Engineer: The target is a bacterial nucleotidyltransferase domain-containing protein: MTMSMSMAVATDIEDKVRRFLRLASGKIRIVQAYLFGSSAKGTRHEWSDIDIAIVSPDFSGDPFEDSKLFFPFILQVDRAIEVHPFRPEAFTEANPFVKEILASGVPVEVVSLE

The starting binder is an antibody Fv: VH: QVHLVQSGAEVKEPGSSVTVSCKASGGTSRFQMRSWVRQAPGQGLEWMGGIVPLLEIATSAQRFQGRVTFTADESTTTVYMDLSSLRSDDTAVYYCARSELPRPPGGGPYSYYALASWGQGTLVTVSS VL: EIVMTQSPATLSLSSGERATLSCRASRSIDRGLAWYQQKPGQAPRLLIYDASNRATGFSARFAGSGSGTEFTLTISSLQSEDSAIYYCQQTYNTSSRTFGQGTKVEIK

This is the structural model for those sequences.
Amino acid sequence: MTMSMSMAVATDIEDKVRRFLRLASGKIRIVQAYLFGSSAKGTRHEWSDIDIAIVSPDFSGDPFEDSKLFFPFILQVDRAIEVHPFRPEAFTEANPFVKEILASGVPVEVVSLE
Amino acid sequence: QVHLVQSGAEVKEPGSSVTVSCKASGGTSRFQMRSWVRQAPGQGLEWMGGIVPLLEIATSAQRFQGRVTFTADESTTTVYMDLSSLRSDDTAVYYCARSELPRPPGGGPYSYYALASWGQGTLVTVSS
Amino acid sequence: EIVMTQSPATLSLSSGERATLSCRASRSIDRGLAWYQQKPGQAPRLLIYDASNRATGFSARFAGSGSGTEFTLTISSLQSEDSAIYYCQQTYNTSSRTFGQGTKVEIK
Repeated sequence: MTMSMSMAVATDIEDKVRRFLRLASGKIRIVQAYLFGSSAKGTRHEWSDIDIAIVSPDFSGDPFEDSKLFFPFILQVDRAIEVHPFRPEAFTEANPFVKEILASGVPVEVVSLE
Repeated sequence: QVHLVQSGAEVKEPGSSVTVSCKASGGTSRFQMRSWVRQAPGQGLEWMGGIVPLLEIATSAQRFQGRVTFTADESTTTVYMDLSSLRSDDTAVYYCARSELPRPPGGGPYSYYALASWGQGTLVTVSS
Repeated sequence: EIVMTQSPATLSLSSGERATLSCRASRSIDRGLAWYQQKPGQAPRLLIYDASNRATGFSARFAGSGSGTEFTLTISSLQSEDSAIYYCQQTYNTSSRTFGQGTKVEIK
């Protein structure tokens, strides 16, 4: 028997994810977002990261520069948020990290404009 | 597997409003947009819009803006479509639908936006 | 808004023939296209996603292809149960997921 991944996500994590993604979606076009790591599995405690993968065609492809876009939003919502940016062509199972995100992450649909 | 159950058929007078509910069971129902699609008798499918219950972010097709409102209940498992100022050409079957998750194997980042799960439909008849 | 245009409006063929349905987008949508089959009195069924991936429960006779602005659904050996209306939908712009007007496939 398998529980839904969304049923393992705590209510406070859901609120932080909502607030962060609302801010982020005003900055770039998000094709897909995933909550993963301990927050997706329900094993979080107060020092755990909130790992969020963001897929966008608007990213430059430099993960360091791309993740800096979100520092103001991270500070506004929760300093434990850790953003993992991907261009769409890099978000494939050929990358073991992406494979893990797809296997255990909780997808969150975001409304996107062109 | 996600199951979408809609409220029953409605008969309405012109100028009134209708609310159609859509309850989801199973899956990550509050994380995906619950979309609404209508179909007038003998006509094609028309995308109306939807709401991502977790984010409380809604969108609507331009032709319905100002007339349609999407909301979700506290549990975010039931969403509502409210259509106001009804006209006879609003007579249609109203479907709710959403994607299936997790993302299908081999698909790209757009692949799971396709509407894999559909409610049974709700006939709304607007008397002339 | 991305306009989806299907052709032909009606495709009338004999059993065993190859059916070819076209869908055109008013601008590039990459591979963000789905196809649906709808029979009378039923909700639509997802048939193809991501332009070419066949949904569970459909025969390999159904094949989707295309990217950008031009897309095709092919039914390689038309059978009586394939008689339905087929809709394409763009899923590229997730805030406005417009449908084509449909192609009715019927068996002579």

Where does it sit?

Analyst: With each chain numbered sequentially, heavy-chain CDR-H2 meets the target helix bearing Glu14, Arg18, Leu21 and Arg22, while CDR-H3 reaches target strand residues Val31 and Gln32. Target Glu109, in a loop, forms a backbone hydrogen bond with heavy-chain Phe31 and a salt bridge with light-chain Arg97. All structures and outcomes here are computed, not measured.

Engineer: Does heavy-chain Met33Gly together with Ser111Thr reduce the binder's hold?

Analyst: No, the predicted hold becomes firmer, and both mutations carry forward. In CDR-H1, glycine gives up methionine's packing against target Glu109 and Val111 but keeps the backbone hydrogen bond to Glu109. In CDR-H3, Thr111 grazes target Gln32, where serine had no steady contact. The pose shifts, bringing heavy-chain Leu101 against target Gln32 and heavy-chain Tyr110 against target Pro88. This mutant cannot show which mutation is responsible.

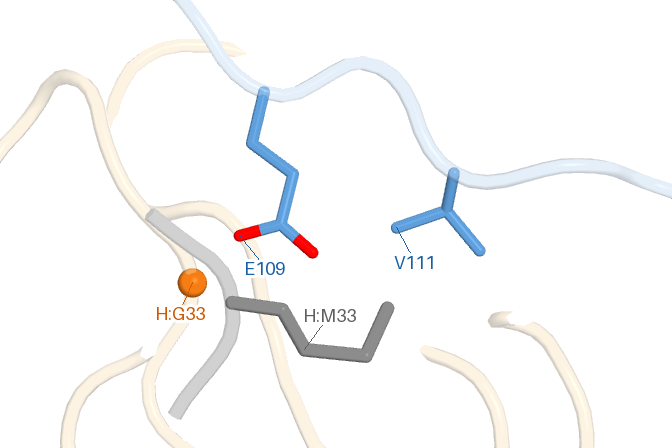
Heavy-chain Met33Gly beside target Glu109 and Val111, with the old side chain gray, the new residue orange and target residues blue. Throughout, dashed lines are the polar contacts of just the one model drawn; the text counts only contacts that most of the models share.

Engineer: I need something at least as good as the best design so far. Does heavy-chain Gly106Ser clear that bar?

Analyst: Yes, it matches it in the predictions, but is not kept. This CDR-H3 glycine has no steady partner, and serine only brushes target Glu93, probably too lightly to matter.

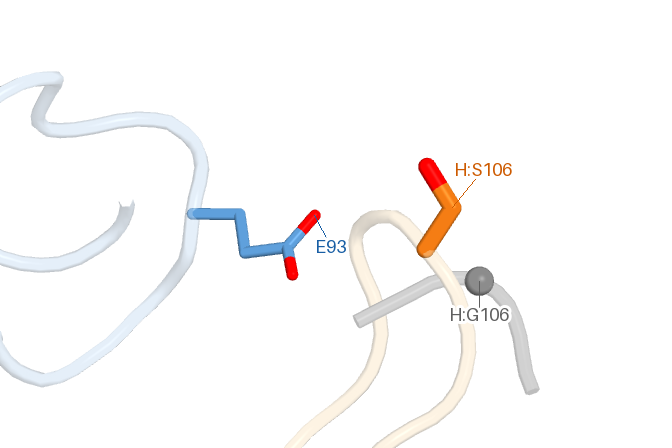
Heavy-chain Gly106Ser beside target Glu93.

Engineer: Does heavy-chain Pro109Val with light-chain Arg97Pro sacrifice binding strength?

Analyst: Yes, predicted strength falls sharply, and the pair is dropped. Beforehand, CDR-H3 Pro109 rests on target Thr92 and CDR-L3 Arg97 pairs with target Glu109. The mutant cannot be placed reliably. Losing the salt bridge is a plausible cause, but either mutation could also distort its loop.

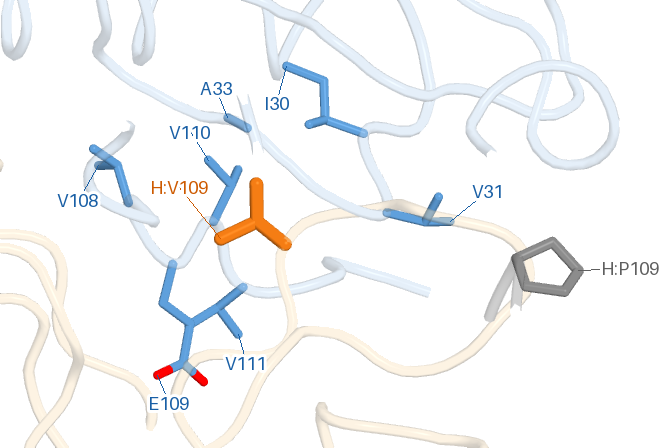
Heavy-chain Pro109Val laid onto the earlier design's pose, with target residues including Val31 and Glu109.

Engineer: Does heavy-chain Val52Ile loosen the hold?

Analyst: Yes, the modelled hold is greatly reduced, so valine stays. In CDR-H2, valine contacts target Glu109, and isoleucine also reaches Val110 and Val111. However, heavy-chain Ile57 leaves target Arg22, heavy-chain Leu101 leaves target Gln32, and heavy-chain Arg103 loses its hydrogen bond to target Leu102. The extra bulk may unsettle the wider fit.

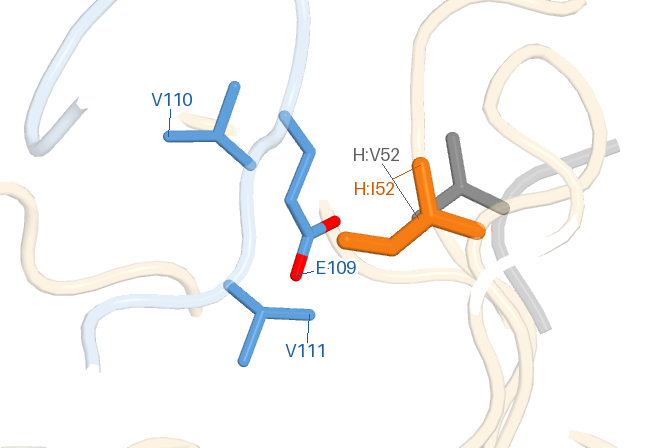
Heavy-chain Val52Ile beside target Glu109, Val110 and Val111.

Engineer: Is heavy-chain Thr111Ala at least as good as the best design so far?

Analyst: No, it is predicted to fall short, so threonine stays. Alanine loses the light contact with target Gln32. The pose shifts, heavy-chain Leu101 also leaves that glutamine, and heavy-chain Ser99 loses its hydrogen bond to target Glu109. Threonine's branched, polar side chain may help position CDR-H3.

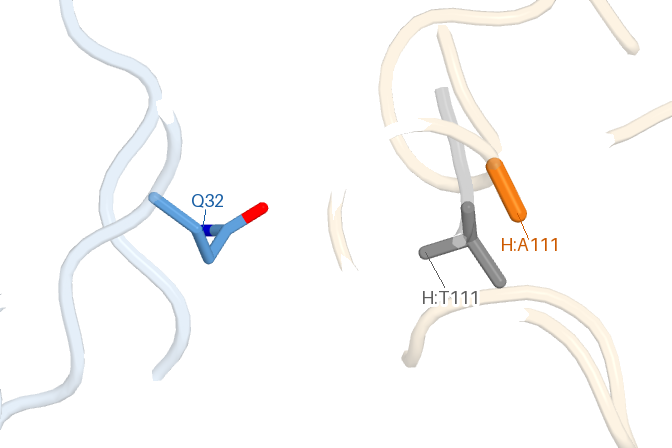
Heavy-chain Thr111Ala beside target Gln32.

Engineer: Does heavy-chain Leu54Phe sacrifice strength?

Analyst: No, computed strength improves, and the mutation carries forward. This CDR-H2 leucine contacts only target Glu14. Phenylalanine also reaches target Val17, Arg18 and Val108, and its backbone hydrogen-bonds to Arg18. The broad ring probably covers the valines and the nonpolar stems of the charged residues better, although heavy-chain Phe31 loses contact with target Glu14.

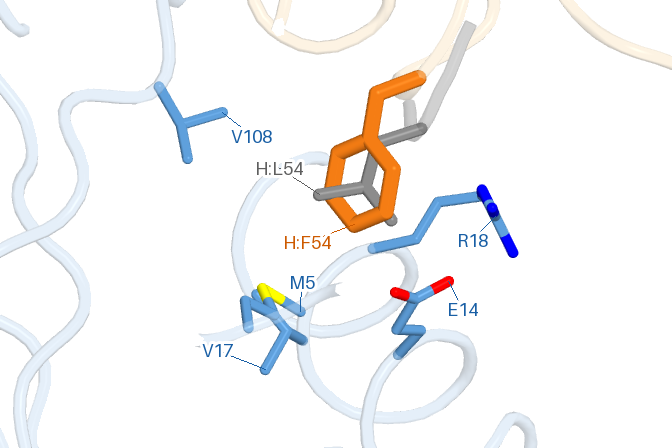
Heavy-chain Leu54Phe with target residues including Glu14, Val17, Arg18 and Val108.

Engineer: Does heavy-chain Leu55Met reduce the hold?

Analyst: No, the predicted hold becomes firmer, making this the best design so far. Leucine lies against target Arg18, Leu21 and Val110, whereas methionine lies against Leu21, Arg22 and Val108. The backbone hydrogen bond to target Arg22 persists. A flexible, unbranched side chain may fit better between the target's helix and loop.

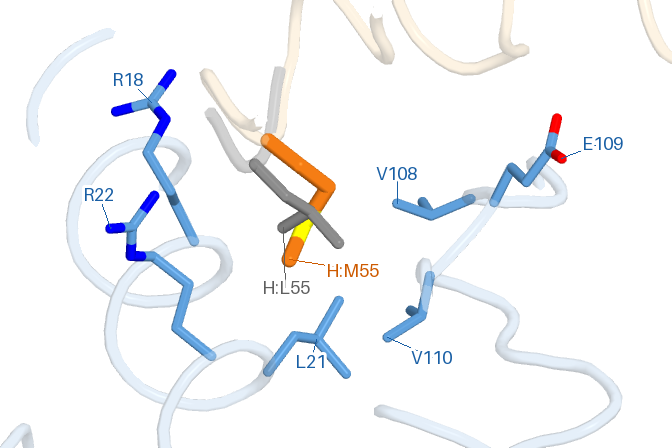
Heavy-chain Leu55Met with target residues including Arg18, Leu21, Arg22 and Val108.

Engineer: Does heavy-chain Pro102Gly clear that bar?

Analyst: No, it falls far short in the predictions and is dropped. Proline has no steady target contact, and the mutant has no dependable placement, so contacts don't explain this. Proline's rigidity may hold CDR-H3 in shape.

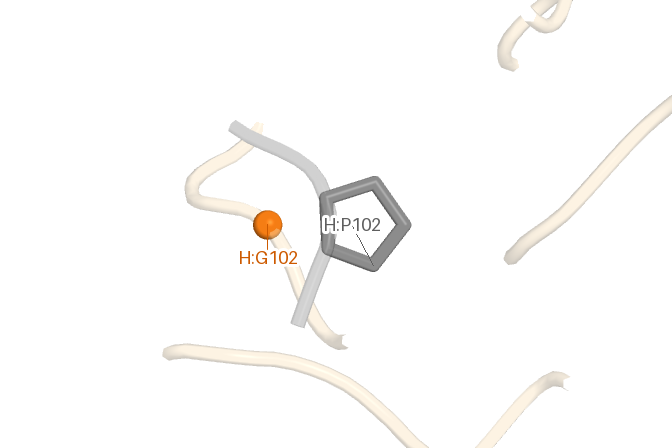
Heavy-chain Pro102Gly laid onto the earlier design's pose, with no target residue close enough to draw.

Engineer: Does light-chain Tyr92Arg cost binding strength?

Analyst: Yes, the expected loss is large, so tyrosine stays. Both side chains reach from CDR-L3 to target Arg29, but arginine brings two positive charges together, which probably repel. Heavy-chain Leu101 and Thr111 also lose their contacts with target Gln32.

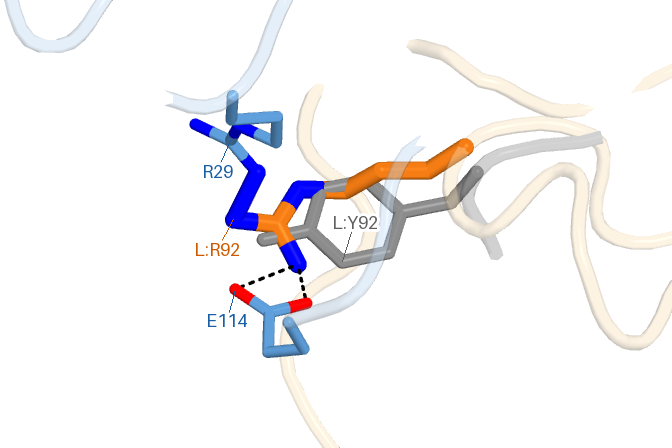
Light-chain Tyr92Arg beside target Arg29 and Glu114.

Engineer: With heavy-chain Phe54 and Met55 now present, does heavy-chain Val52Ile reduce the hold?

Analyst: No, the modelled hold is essentially unaffected, though valine is retained. Isoleucine keeps target Glu109 and adds Val110, while light-chain Thr94 loses its packing against target Val111. The earlier losses don't recur, suggesting that tolerance for bulk here depends on the neighbouring residues.

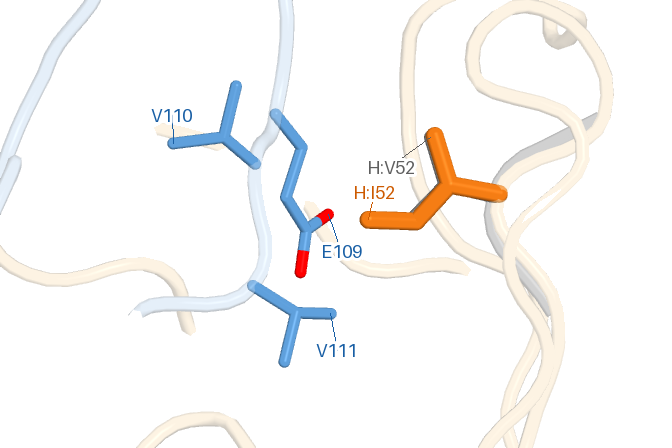
Heavy-chain Val52Ile with target Glu109, Val110 and Val111.

Engineer: Does heavy-chain Tyr110Ile measure up to the best design so far?

Analyst: Yes, it is a predicted match, but is not adopted. Tyrosine's contact with target Pro88 gives way to a hydrogen bond from isoleucine's backbone to target Gln32. Heavy-chain Thr111 takes over against that proline, which may compensate for the missing ring.

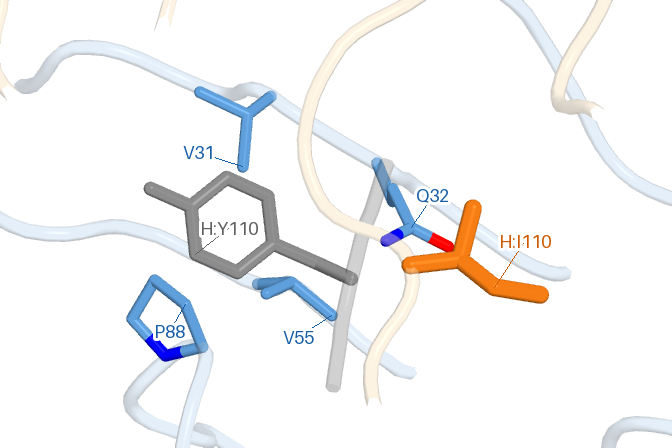
Heavy-chain Tyr110Ile beside target Val31, Gln32, Val55 and Pro88.

Engineer: Does heavy-chain Pro109Gly sacrifice strength?

Analyst: No, computed strength is preserved, though proline stays. Its packing against target Thr92 becomes glancing contact with Pro88, Glu89, Phe91 and Thr92. The ring seems dispensable here, but that doesn't establish whether valine alone would be tolerated.

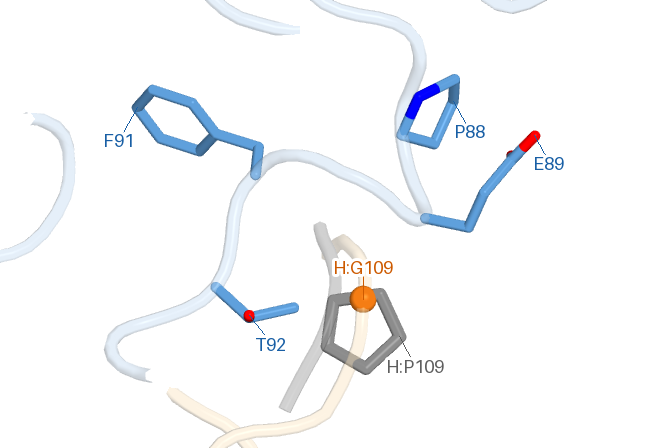
Heavy-chain Pro109Gly beside target Pro88, Glu89, Phe91 and Thr92.

Engineer: Does heavy-chain Tyr113Phe with light-chain Tyr92Ser weaken the hold?

Analyst: Yes, the predicted hold is reduced, and neither is kept. Phenylalanine preserves the CDR-H3 contact with target Glu109, while serine only skims target Arg29, where tyrosine lay against it. The lost packing may matter, but its effect cannot be separated from removal of the heavy-chain hydroxyl.

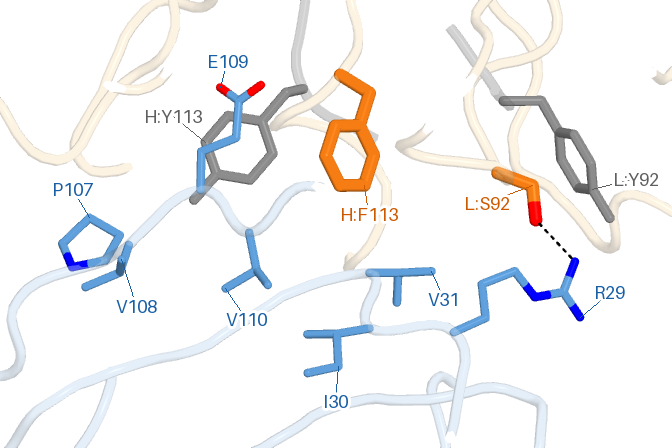
Heavy-chain Tyr113Phe and light-chain Tyr92Ser with target residues including Arg29 and Glu109.

Engineer: Is heavy-chain Gly107Ser at least level with the best design so far?

Analyst: No, it is expected to fall short, so glycine stays. Glycine forms a backbone-to-backbone hydrogen bond with target Glu93, while serine finds no steady partner. The pose shifts, separating heavy-chain Ser99, Leu101 and Tyr110 from target Glu109, Gln32 and Pro88, respectively, despite new contacts elsewhere. Glycine may allow a backbone bend that serine disfavors.

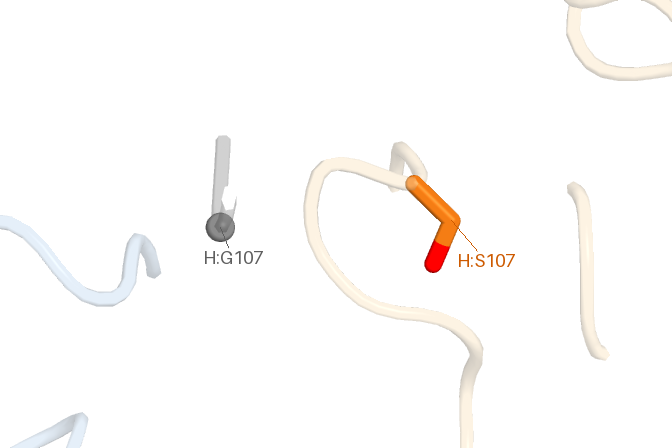
Heavy-chain Gly107Ser with the old binder laid onto the new pose and no target residue close enough to draw.

Engineer: Does heavy-chain Ala114Ser sacrifice strength?

Analyst: No, predicted strength is preserved, and alanine remains. Neither residue at this CDR-H3 position steadily touches the target, so the added hydroxyl probably has little to offer.

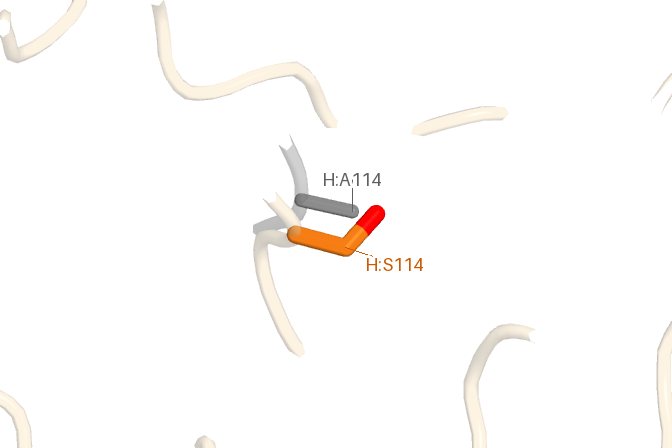
Heavy-chain Ala114Ser, with no target residue close enough to draw.

Engineer: Which design is best overall?

Analyst: The one with heavy-chain Met33Gly, Leu54Phe, Leu55Met and Ser111Thr. Its interface is modelled confidently, and its predicted binding is far better than the starting design's: VH: QVHLVQSGAEVKEPGSSVTVSCKASGGTSRFQGRSWVRQAPGQGLEWMGGIVPFMEIATSAQRFQGRVTFTADESTTTVYMDLSSLRSDDTAVYYCARSELPRPPGGGPYTYYALASWGQGTLVTVSS VL: EIVMTQSPATLSLSSGERATLSCRASRSIDRGLAWYQQKPGQAPRLLIYDASNRATGFSARFAGSGSGTEFTLTISSLQSEDSAIYYCQQTYNTSSRTFGQGTKVEIK

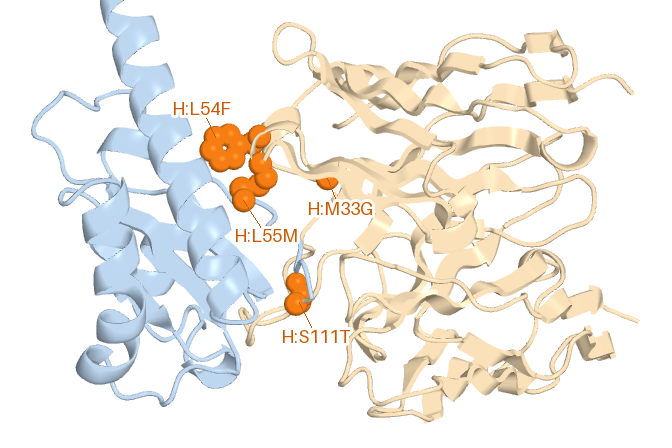
The whole final complex, with the target pale blue, the binder pale orange and side chains that differ from the start as orange spheres.

Engineer: What does this target want from a binder?

Analyst: The predictions favor hydrophobic side chains between the target's helix and its Val108, with an aromatic ring at heavy-chain 54 and flexible methionine at 55. They favor surrounding target Glu109 with backbone hydrogen bonds from heavy-chain Phe31 and Gly33, a hydrogen bond from heavy-chain Ser99 and the positive charge of light-chain Arg97. In heavy-chain CDR-H3, they prefer rigid Pro102, Gly107 against target Glu93 and Thr111 near target Gln32, while positions 106, 109, 110 and 114 each tolerate a substitution. They also favor tyrosine at light-chain 92 and argue against positive charge there, beside target Arg29. Extra bulk at heavy-chain 52 is best avoided, since it adds contacts without improving predicted binding.